Interviewer: The target is a DUF59 domain-containing protein from Thermoprotei: MASLINEAIELYNRFRAPEAKAKLVKIERDKVYVLFEGTFCETCGINDWVEDFKYVLEDLNAKAELEGILEPADGSEHVRIGIFKIKS

The starting binder is a nanobody, numbered sequentially along its chain: QVQLVESGGGLVQAGGSLRLSCAASESLSSFNTVGWFRQAPGPEREFVATIDIELNFVYYRNSVKGRFTISRDNAKNTVYLQMNNMKPEDTAVYYCAALRRDGIRNEGEFVYWGQGTQVTVSS

The two are predicted to dock like this:
Amino acid sequence: MASLINEAIELYNRFRAPEAKAKLVKIERDKVYVLFEGTFCETCGINDWVEDFKYVLEDLNAKAELEGILEPADGSEHVRIGIFKIKS
Amino acid sequence: QVQLVESGGGLVQAGGSLRLSCAASESLSSFNTVGWFRQAPGPEREFVATIDIELNFVYYRNSVKGRFTISRDNAKNTVYLQMNNMKPEDTAVYYCAALRRDGIRNEGEFVYWGQGTQVTVSS
Repeated sequence: MASLINEAIELYNRFRAPEAKAKLVKIERDKVYVLFEGTFCETCGINDWVEDFKYVLEDLNAKAELEGILEPADGSEHVRIGIFKIKS
Repeated sequence: QVQLVESGGGLVQAGGSLRLSCAASESLSSFNTVGWFRQAPGPEREFVATIDIELNFVYYRNSVKGRFTISRDNAKNTVYLQMNNMKPEDTAVYYCAALRRDGIRNEGEFVYWGQGTQVTVSS
């Protein structure tokens, strides 16, 4: 699991930086928490940038669902956490 | 053993504001997630908002996003729900709930529950 996620992060960052960058936060059972930082604006499809990570996983032959997008408690618009459920 | 005690409920006019408090009997750092749920007469209990304690990231039900804010004060072992621009459909008993450190944010995984506090929004 971890090596697949690291490869997906490297691919994501290669093709989406500097607009968005991904970093692994944690893995809990079949759920992966990935932090996304970027210059994306709230109304410009922040969810699309997070959901793109699901498609990177699919390109690596993994099935995943985006279960939710968490927001920082302080209201920052520059970070989000995506929760991805990996199908085994 | 773990106790969660809600307070701050009451009667408010539509468009008004209330702040709910959930005092925990132990450090918030012992939980993965703390959240608010509500139950209106007839409907099933529904998720309102959660806060991930370690990450300090939050998640809201779509119908309350922009109106409600979840927050916490670690020194007081307390989680808050600030409810602004309240609507009659927000009328419910509000429950504080907590997950163990390795839990999931949906209702089925919450282990500790408070007794509830009534919130009534008049039109």

Where do they meet?

Designer: Mainly where the binder's CDR2 lies along a target strand. Binder N56 and V58 form backbone hydrogen bonds with target A73 and E71, while binder F57 covers a largely hydrophobic patch. All structures and outcomes here are computed, and none is backed by experiment. Each design mutates the reference, meaning the best binder so far.

Interviewer: Does T33W+N56G+D102F hold onto the target as well as the starting binder?

Designer: No, it is predicted to hold far less well, with no reliable pose. T33 in CDR1 and D102 in CDR3 have no steady contacts to lose. Glycine at 56 might loosen the backbone that bonds to target A73, but these mutations aren't separated.

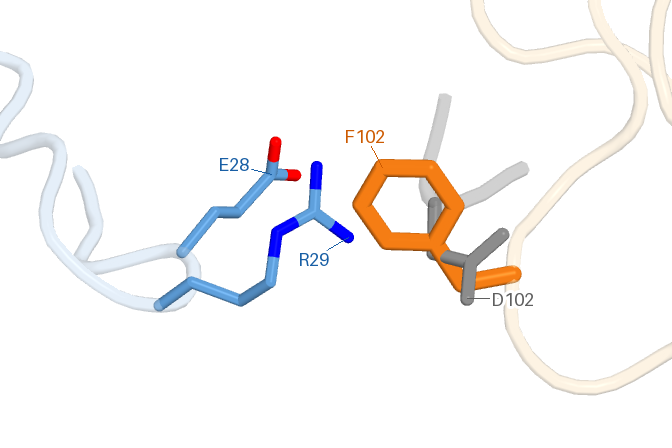
D102F overlaid on the earlier pose near target E28 and R29, with the old side chain gray, the new one orange and target residues blue. Each close-up shows one of several predicted models, with close polar atoms joined by dashes; the text goes by what most predictions agree on, which may be fewer bonds.

Interviewer: How does L55V compare with the reference?

Designer: It is predicted to bind more weakly. L55 in CDR2 rests against target V25, and with valine the pose becomes uncertain. The shorter side chain may not reach as well.

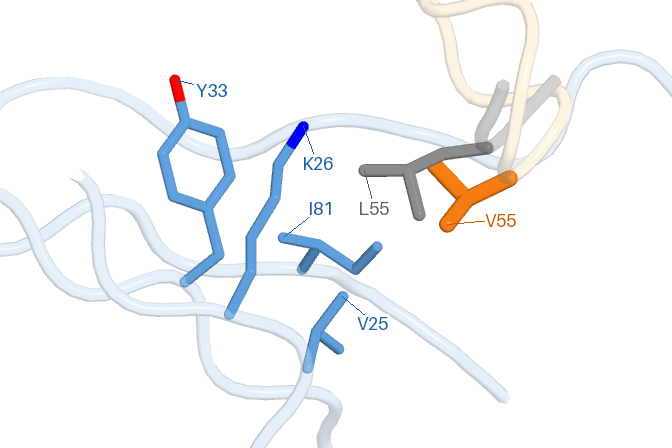
L55V beside target V25, K26, Y33 and I81.

Interviewer: Does F57L give the target a stronger partner?

Designer: No, a far weaker one in the model, without a dependable pose. F57 touches target L35, L70, E71, P72, V79, R80 and I81. Leucine is also hydrophobic, but probably cannot fill the space a broad ring does.

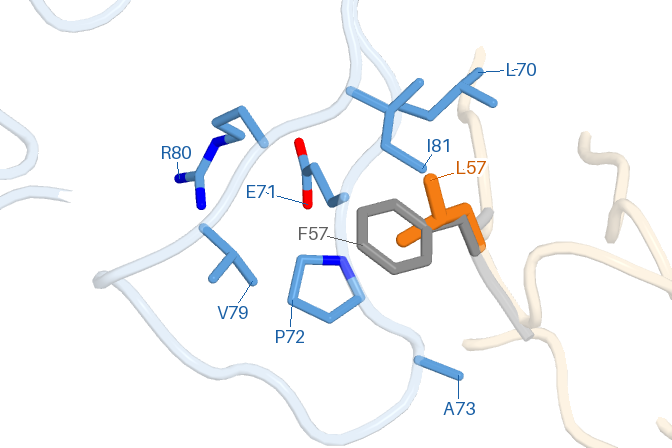
F57L on the earlier pose, among target L70, P72, V79 and I81.

Interviewer: Does T33W+D102F+I104L bind less well than the reference?

Designer: No, it is predicted to bind far better and becomes the reference. Previously unengaged positions now contribute: W33 lies against target L70 and I83, and F102 against target K31, Y33 and I83. Position 104 in CDR3 trades target R29 for E67. Elsewhere, binder E54 gains a salt bridge to target K26 and binder L55 reaches target Y33, though binder R101 comes near the like-charged target R29.

The rings plausibly bury more hydrophobic surface, but no single mutation can take the credit. Both also appear in the first design, so their effect seems to depend on keeping N56, adding L104, or both.

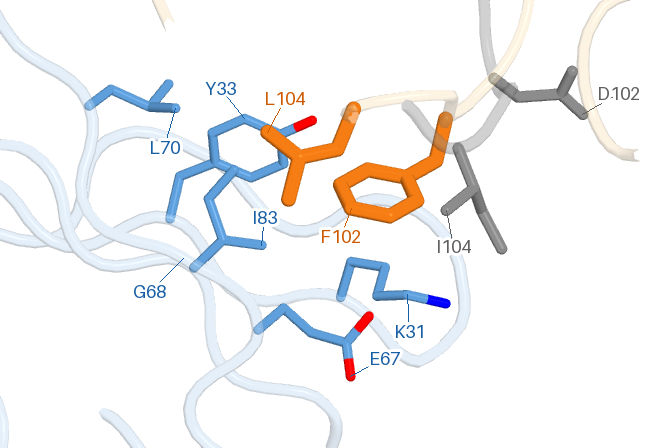
D102F and I104L near target K31, Y33, E67 and I83, with the old binder laid onto the new pose.

Interviewer: Does N106R help or hurt?

Designer: It hurts the prediction badly, leaving no trustworthy pose. N106 in CDR3 has no steady target contact, so the contacts don't explain this.

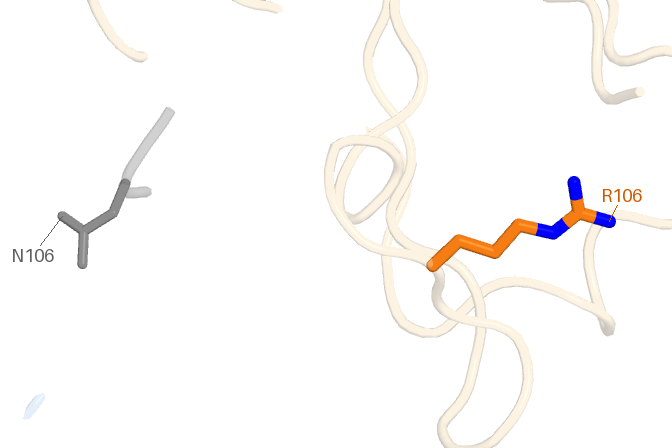
N106R on the earlier pose, with no target residue close enough to draw.

Interviewer: Is V58R better, worse or a tie?

Designer: Far worse, as modelled, with no settled placement. V58 bonds to the backbone of target E71 and touches E71 and A73. Arginine might seem suited to a nearby glutamate, but its bulk may disturb the backbone pairing.

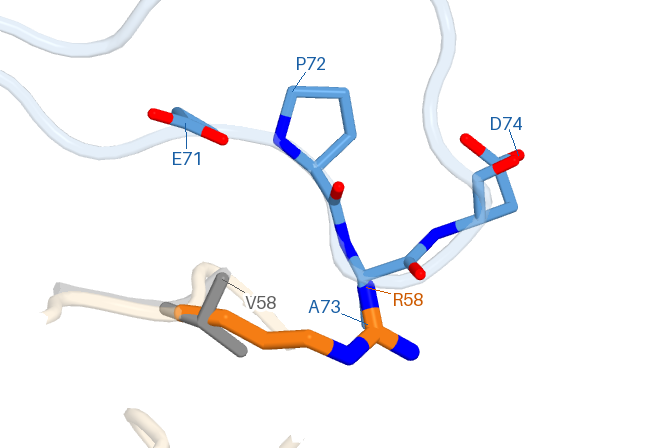
V58R on the earlier pose, beside target E71, P72, A73 and D74.

Interviewer: Does L55M+F57D+R105K keep the reference's grip?

Designer: No, the predicted grip is far weaker and the pose unclear. L55 touches target V25 and Y33, and R105 in CDR3 hydrogen-bonds to the backbone of target E67. Putting a charge on F57's hydrophobic patch is the likeliest problem, though any of these mutations could contribute.

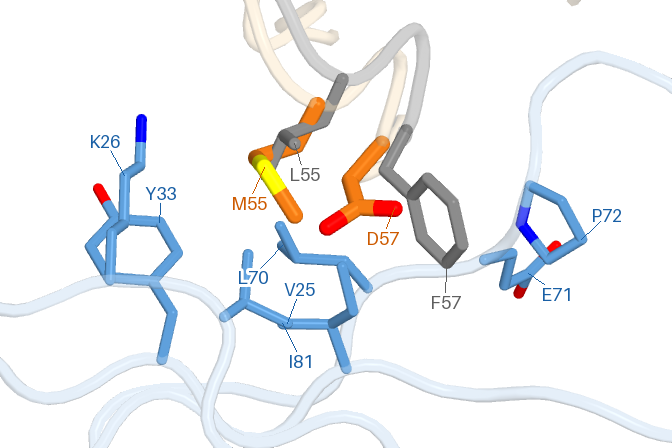
F57D and L55M on the earlier pose, near target V25, Y33, L70 and I81.

Interviewer: How does Y59G bind by comparison?

Designer: Much more weakly, the model says. Y59 in CDR2 leans on target L70, which glycine only grazes. Binder W33 also loses target L70 and I83, and binder L55 loses target Y33, suggesting that the tyrosine supports neighbouring contacts. New salt bridges, from binder R101 and E109 to target E28 and R29 respectively, don't compensate.

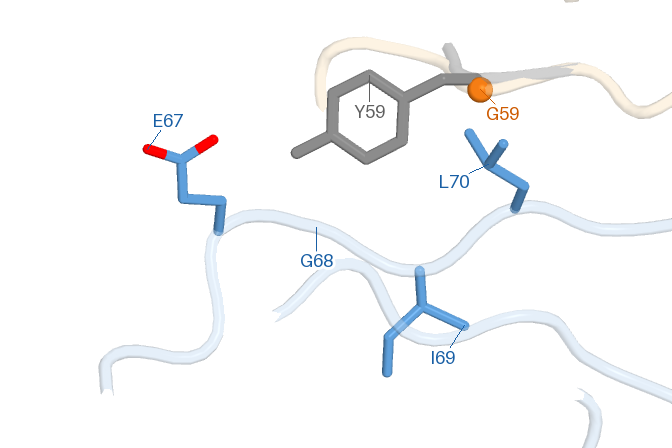
Y59G beside target E67, G68, I69 and L70.

Interviewer: Would F57E+Y59M+F102Y make a stronger partner?

Designer: No, a much weaker one is expected, and no convincing pose emerges. All these positions hold rings against the target. Glutamate likely suits F57's patch poorly, but the changes against target L70 and around target I83 may also matter.

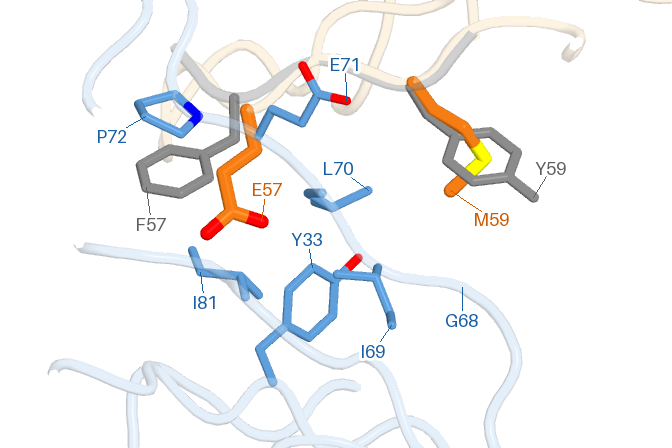
F57E and Y59M on the earlier pose, near target L70, P72 and I81.

Interviewer: Does N32I+W33L+F102N bind less well?

Designer: Yes, far less well in the prediction. N32 in CDR1 only brushes target E28, but W33 and F102 both cover target I83, and none of the replacements makes steady contact. Binder D52 also loses its salt bridge to target K26, and binder L104 leaves target E67. This fits a role for the rings, without isolating either.

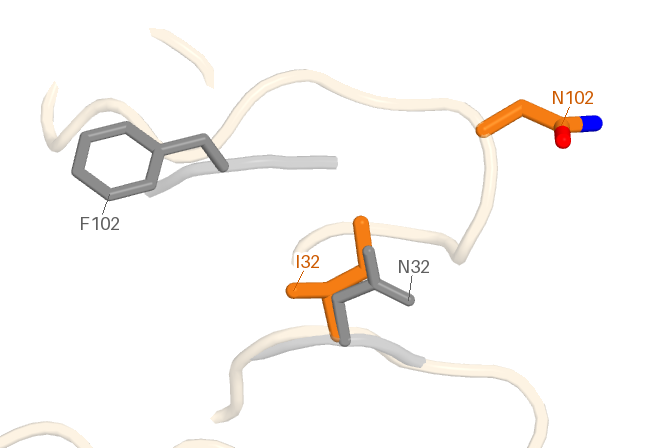
F102N and N32I, with the old binder laid onto the new pose and no target residue close enough to draw.

Interviewer: Does F57L+V58P+R101M help or hurt?

Designer: It greatly hurts predicted binding, and the pose is unresolved. R101M removes a positive charge near target R29, but F57L is already costly alone in the starting binder. Proline also lacks the backbone NH that position 58 could offer target E71.

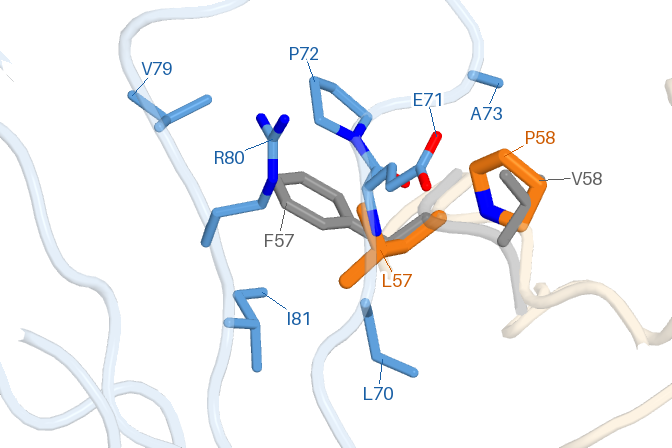
F57L and V58P on the earlier pose, near target L70, E71, P72 and I81.

Interviewer: How would you tag N32K: better, worse or tie?

Designer: Far worse by prediction, with no credible pose. N32's light touch on target E28 doesn't explain so large a loss. Lysine could in principle pair with that glutamate, but target K26 is also nearby and might repel it.

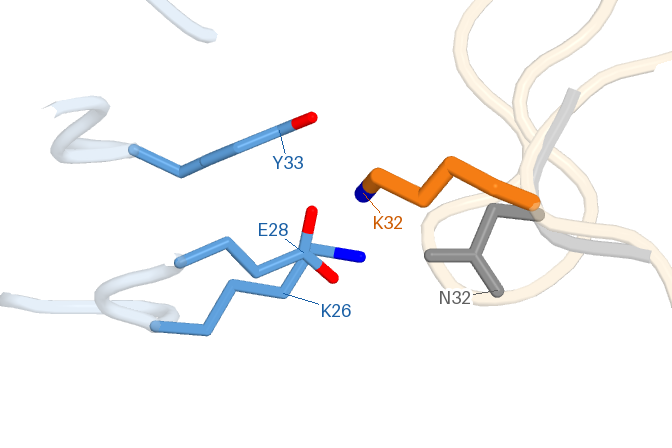
N32K on the earlier pose, near target K26, E28 and Y33.

Interviewer: Does F102I hold on as well as the reference?

Designer: No, its computed hold is much poorer, and its placement uncertain. F102 sits against target K31, Y33 and I83. Isoleucine keeps the hydrophobicity, so the ring's size and flatness probably matter.

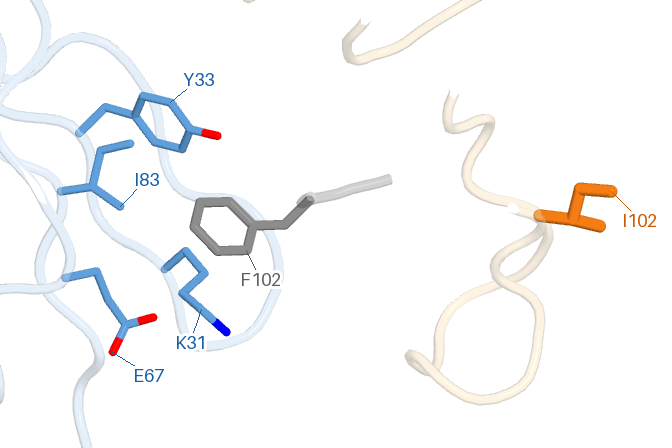
F102I on the earlier pose, among target K31, Y33, E67 and I83.

Interviewer: Describe how E54V+N56T+R105W compares.

Designer: It is expected to bind far more weakly, with no clear pose. Valine cannot keep E54's salt bridge to target K26, and the other mutations alter residues bonded to the backbone of target A73 and E67. Their shares of the loss are unknown.

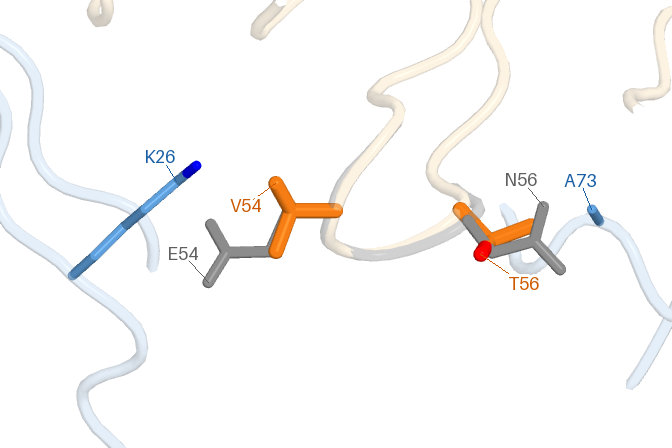
E54V and N56T on the earlier pose, near target K26 and A73.

Interviewer: Does the target get a stronger partner in R105Y?

Designer: No, the modelled partner is far weaker and lacks a reliable pose. R105 hydrogen-bonds to the backbone of target E67, and a stiff, neutral ring may be unable to replace arginine's long, flexible reach.

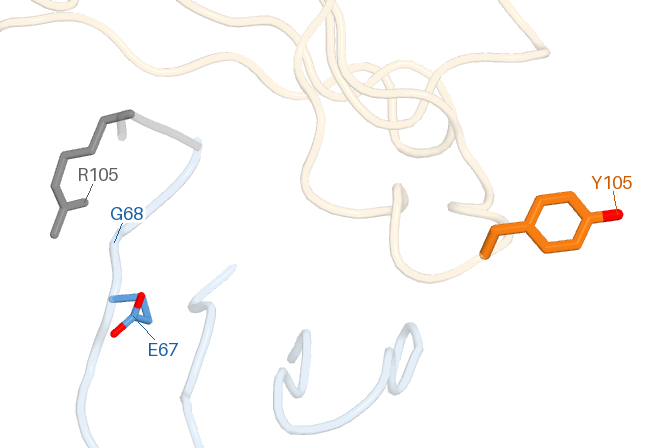
R105Y on the earlier pose, beside target E67 and G68.

Interviewer: Does V58A bind less well than the reference?

Designer: No, it is predicted to bind better and becomes the reference. Alanine keeps the backbone hydrogen bond to target E71 while giving up valine's packing against E71 and A73. Taken with V58R, this suggests that a small side chain lets the backbones pair more comfortably.

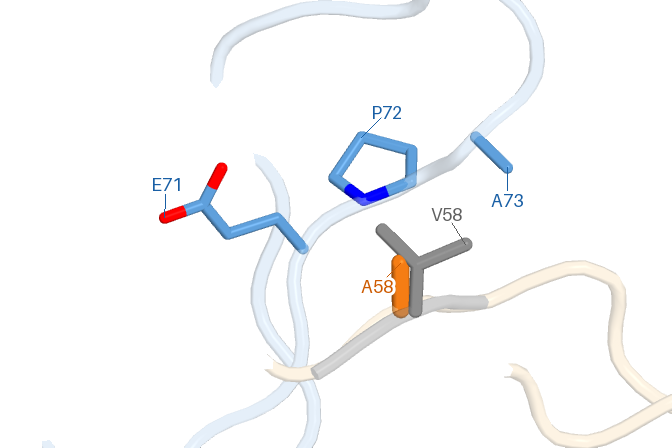
V58A beside target E71, P72 and A73.

Interviewer: Is D52R a help or a harm?

Designer: A large predicted harm, with no dependable pose. D52 in CDR2 forms a salt bridge with target K26, and arginine presumably turns that attraction into repulsion.

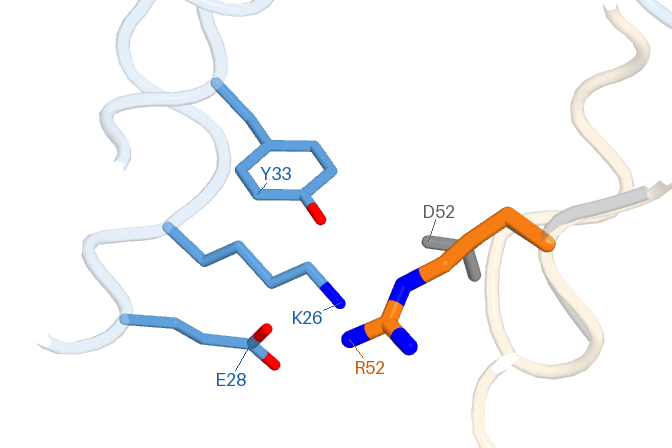
D52R on the earlier pose, near target K26, E28 and Y33.

Interviewer: Better, worse or tie for Y59F?

Designer: Far worse in the model, and the pose is in doubt. Y59 now lies against target G68 and L70. Phenylalanine lacks only the hydroxyl, which makes no evident hydrogen bond to the target, so the contacts leave this unexplained.

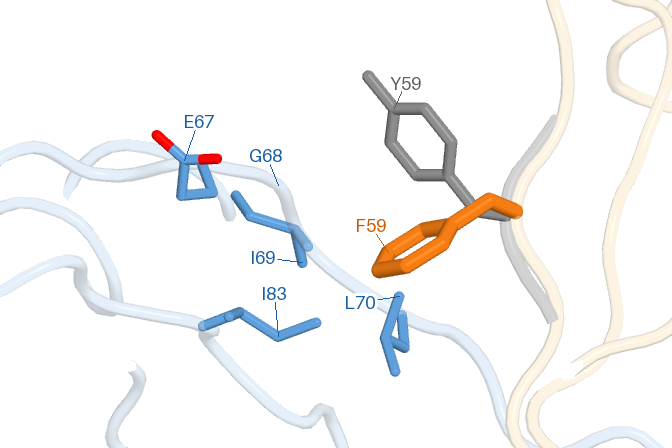
Y59F on the earlier pose, near target G68, I69 and L70.

Interviewer: Does D52N+L55I+N56D hold on as well?

Designer: No, it is predicted to hold far less well, with no settled pose. D52N removes the charge facing target K26, L55I reshapes the side chain against target V25, K26 and Y33, and N56D adds a charge where the backbone meets target A73. Any of them could be responsible.

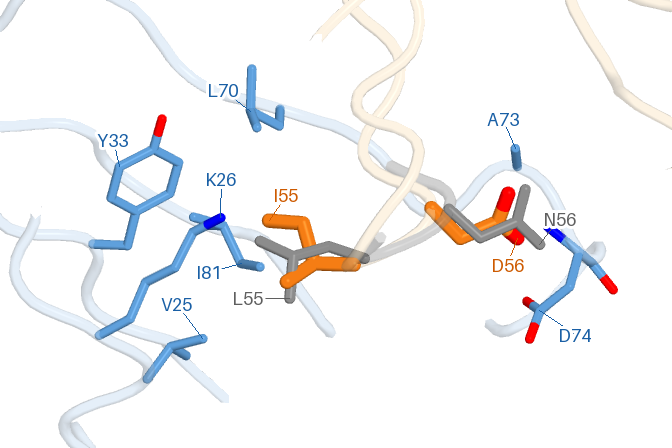
L55I and N56D on the earlier pose, near target V25, Y33, A73 and D74.

Interviewer: Which design is best overall?

Designer: The one carrying T33W+V58A+D102F+I104L, predicted to bind far better than the start, with a confidently modelled interface: QVQLVESGGGLVQAGGSLRLSCAASESLSSFNWVGWFRQAPGPEREFVATIDIELNFAYYRNSVKGRFTISRDNAKNTVYLQMNNMKPEDTAVYYCAALRRFGLRNEGEFVYWGQGTQVTVSS

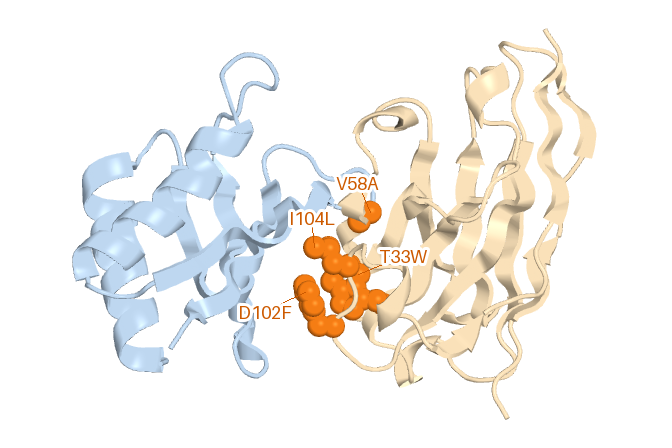
The final complex, with the target pale blue, the binder pale orange and the side chains that differ from the start as orange spheres.

Interviewer: So what does this target want from a binder?

Designer: The predictions favor a CDR2 backbone paired with target E71 and A73, with N56 retained and a small residue at 58. Around it they favor rings: F57 on the patch around target L70 and I81, Y59 against target L70, and W33 and F102 over target I83. Binder L55 covers target V25 and Y33, the acidic D52 and E54 pair with target K26, framework Y60 and K65 meet target E71, and L104 and R105 meet target E67.

They disfavor aliphatic replacements at 57 and 102, valine at 55, arginine at 58, tyrosine at 105 and positive charge facing target K26. Even Y59F, N32K and N106R fare badly, so neither a conservative swap nor a position with little contact should be assumed safe.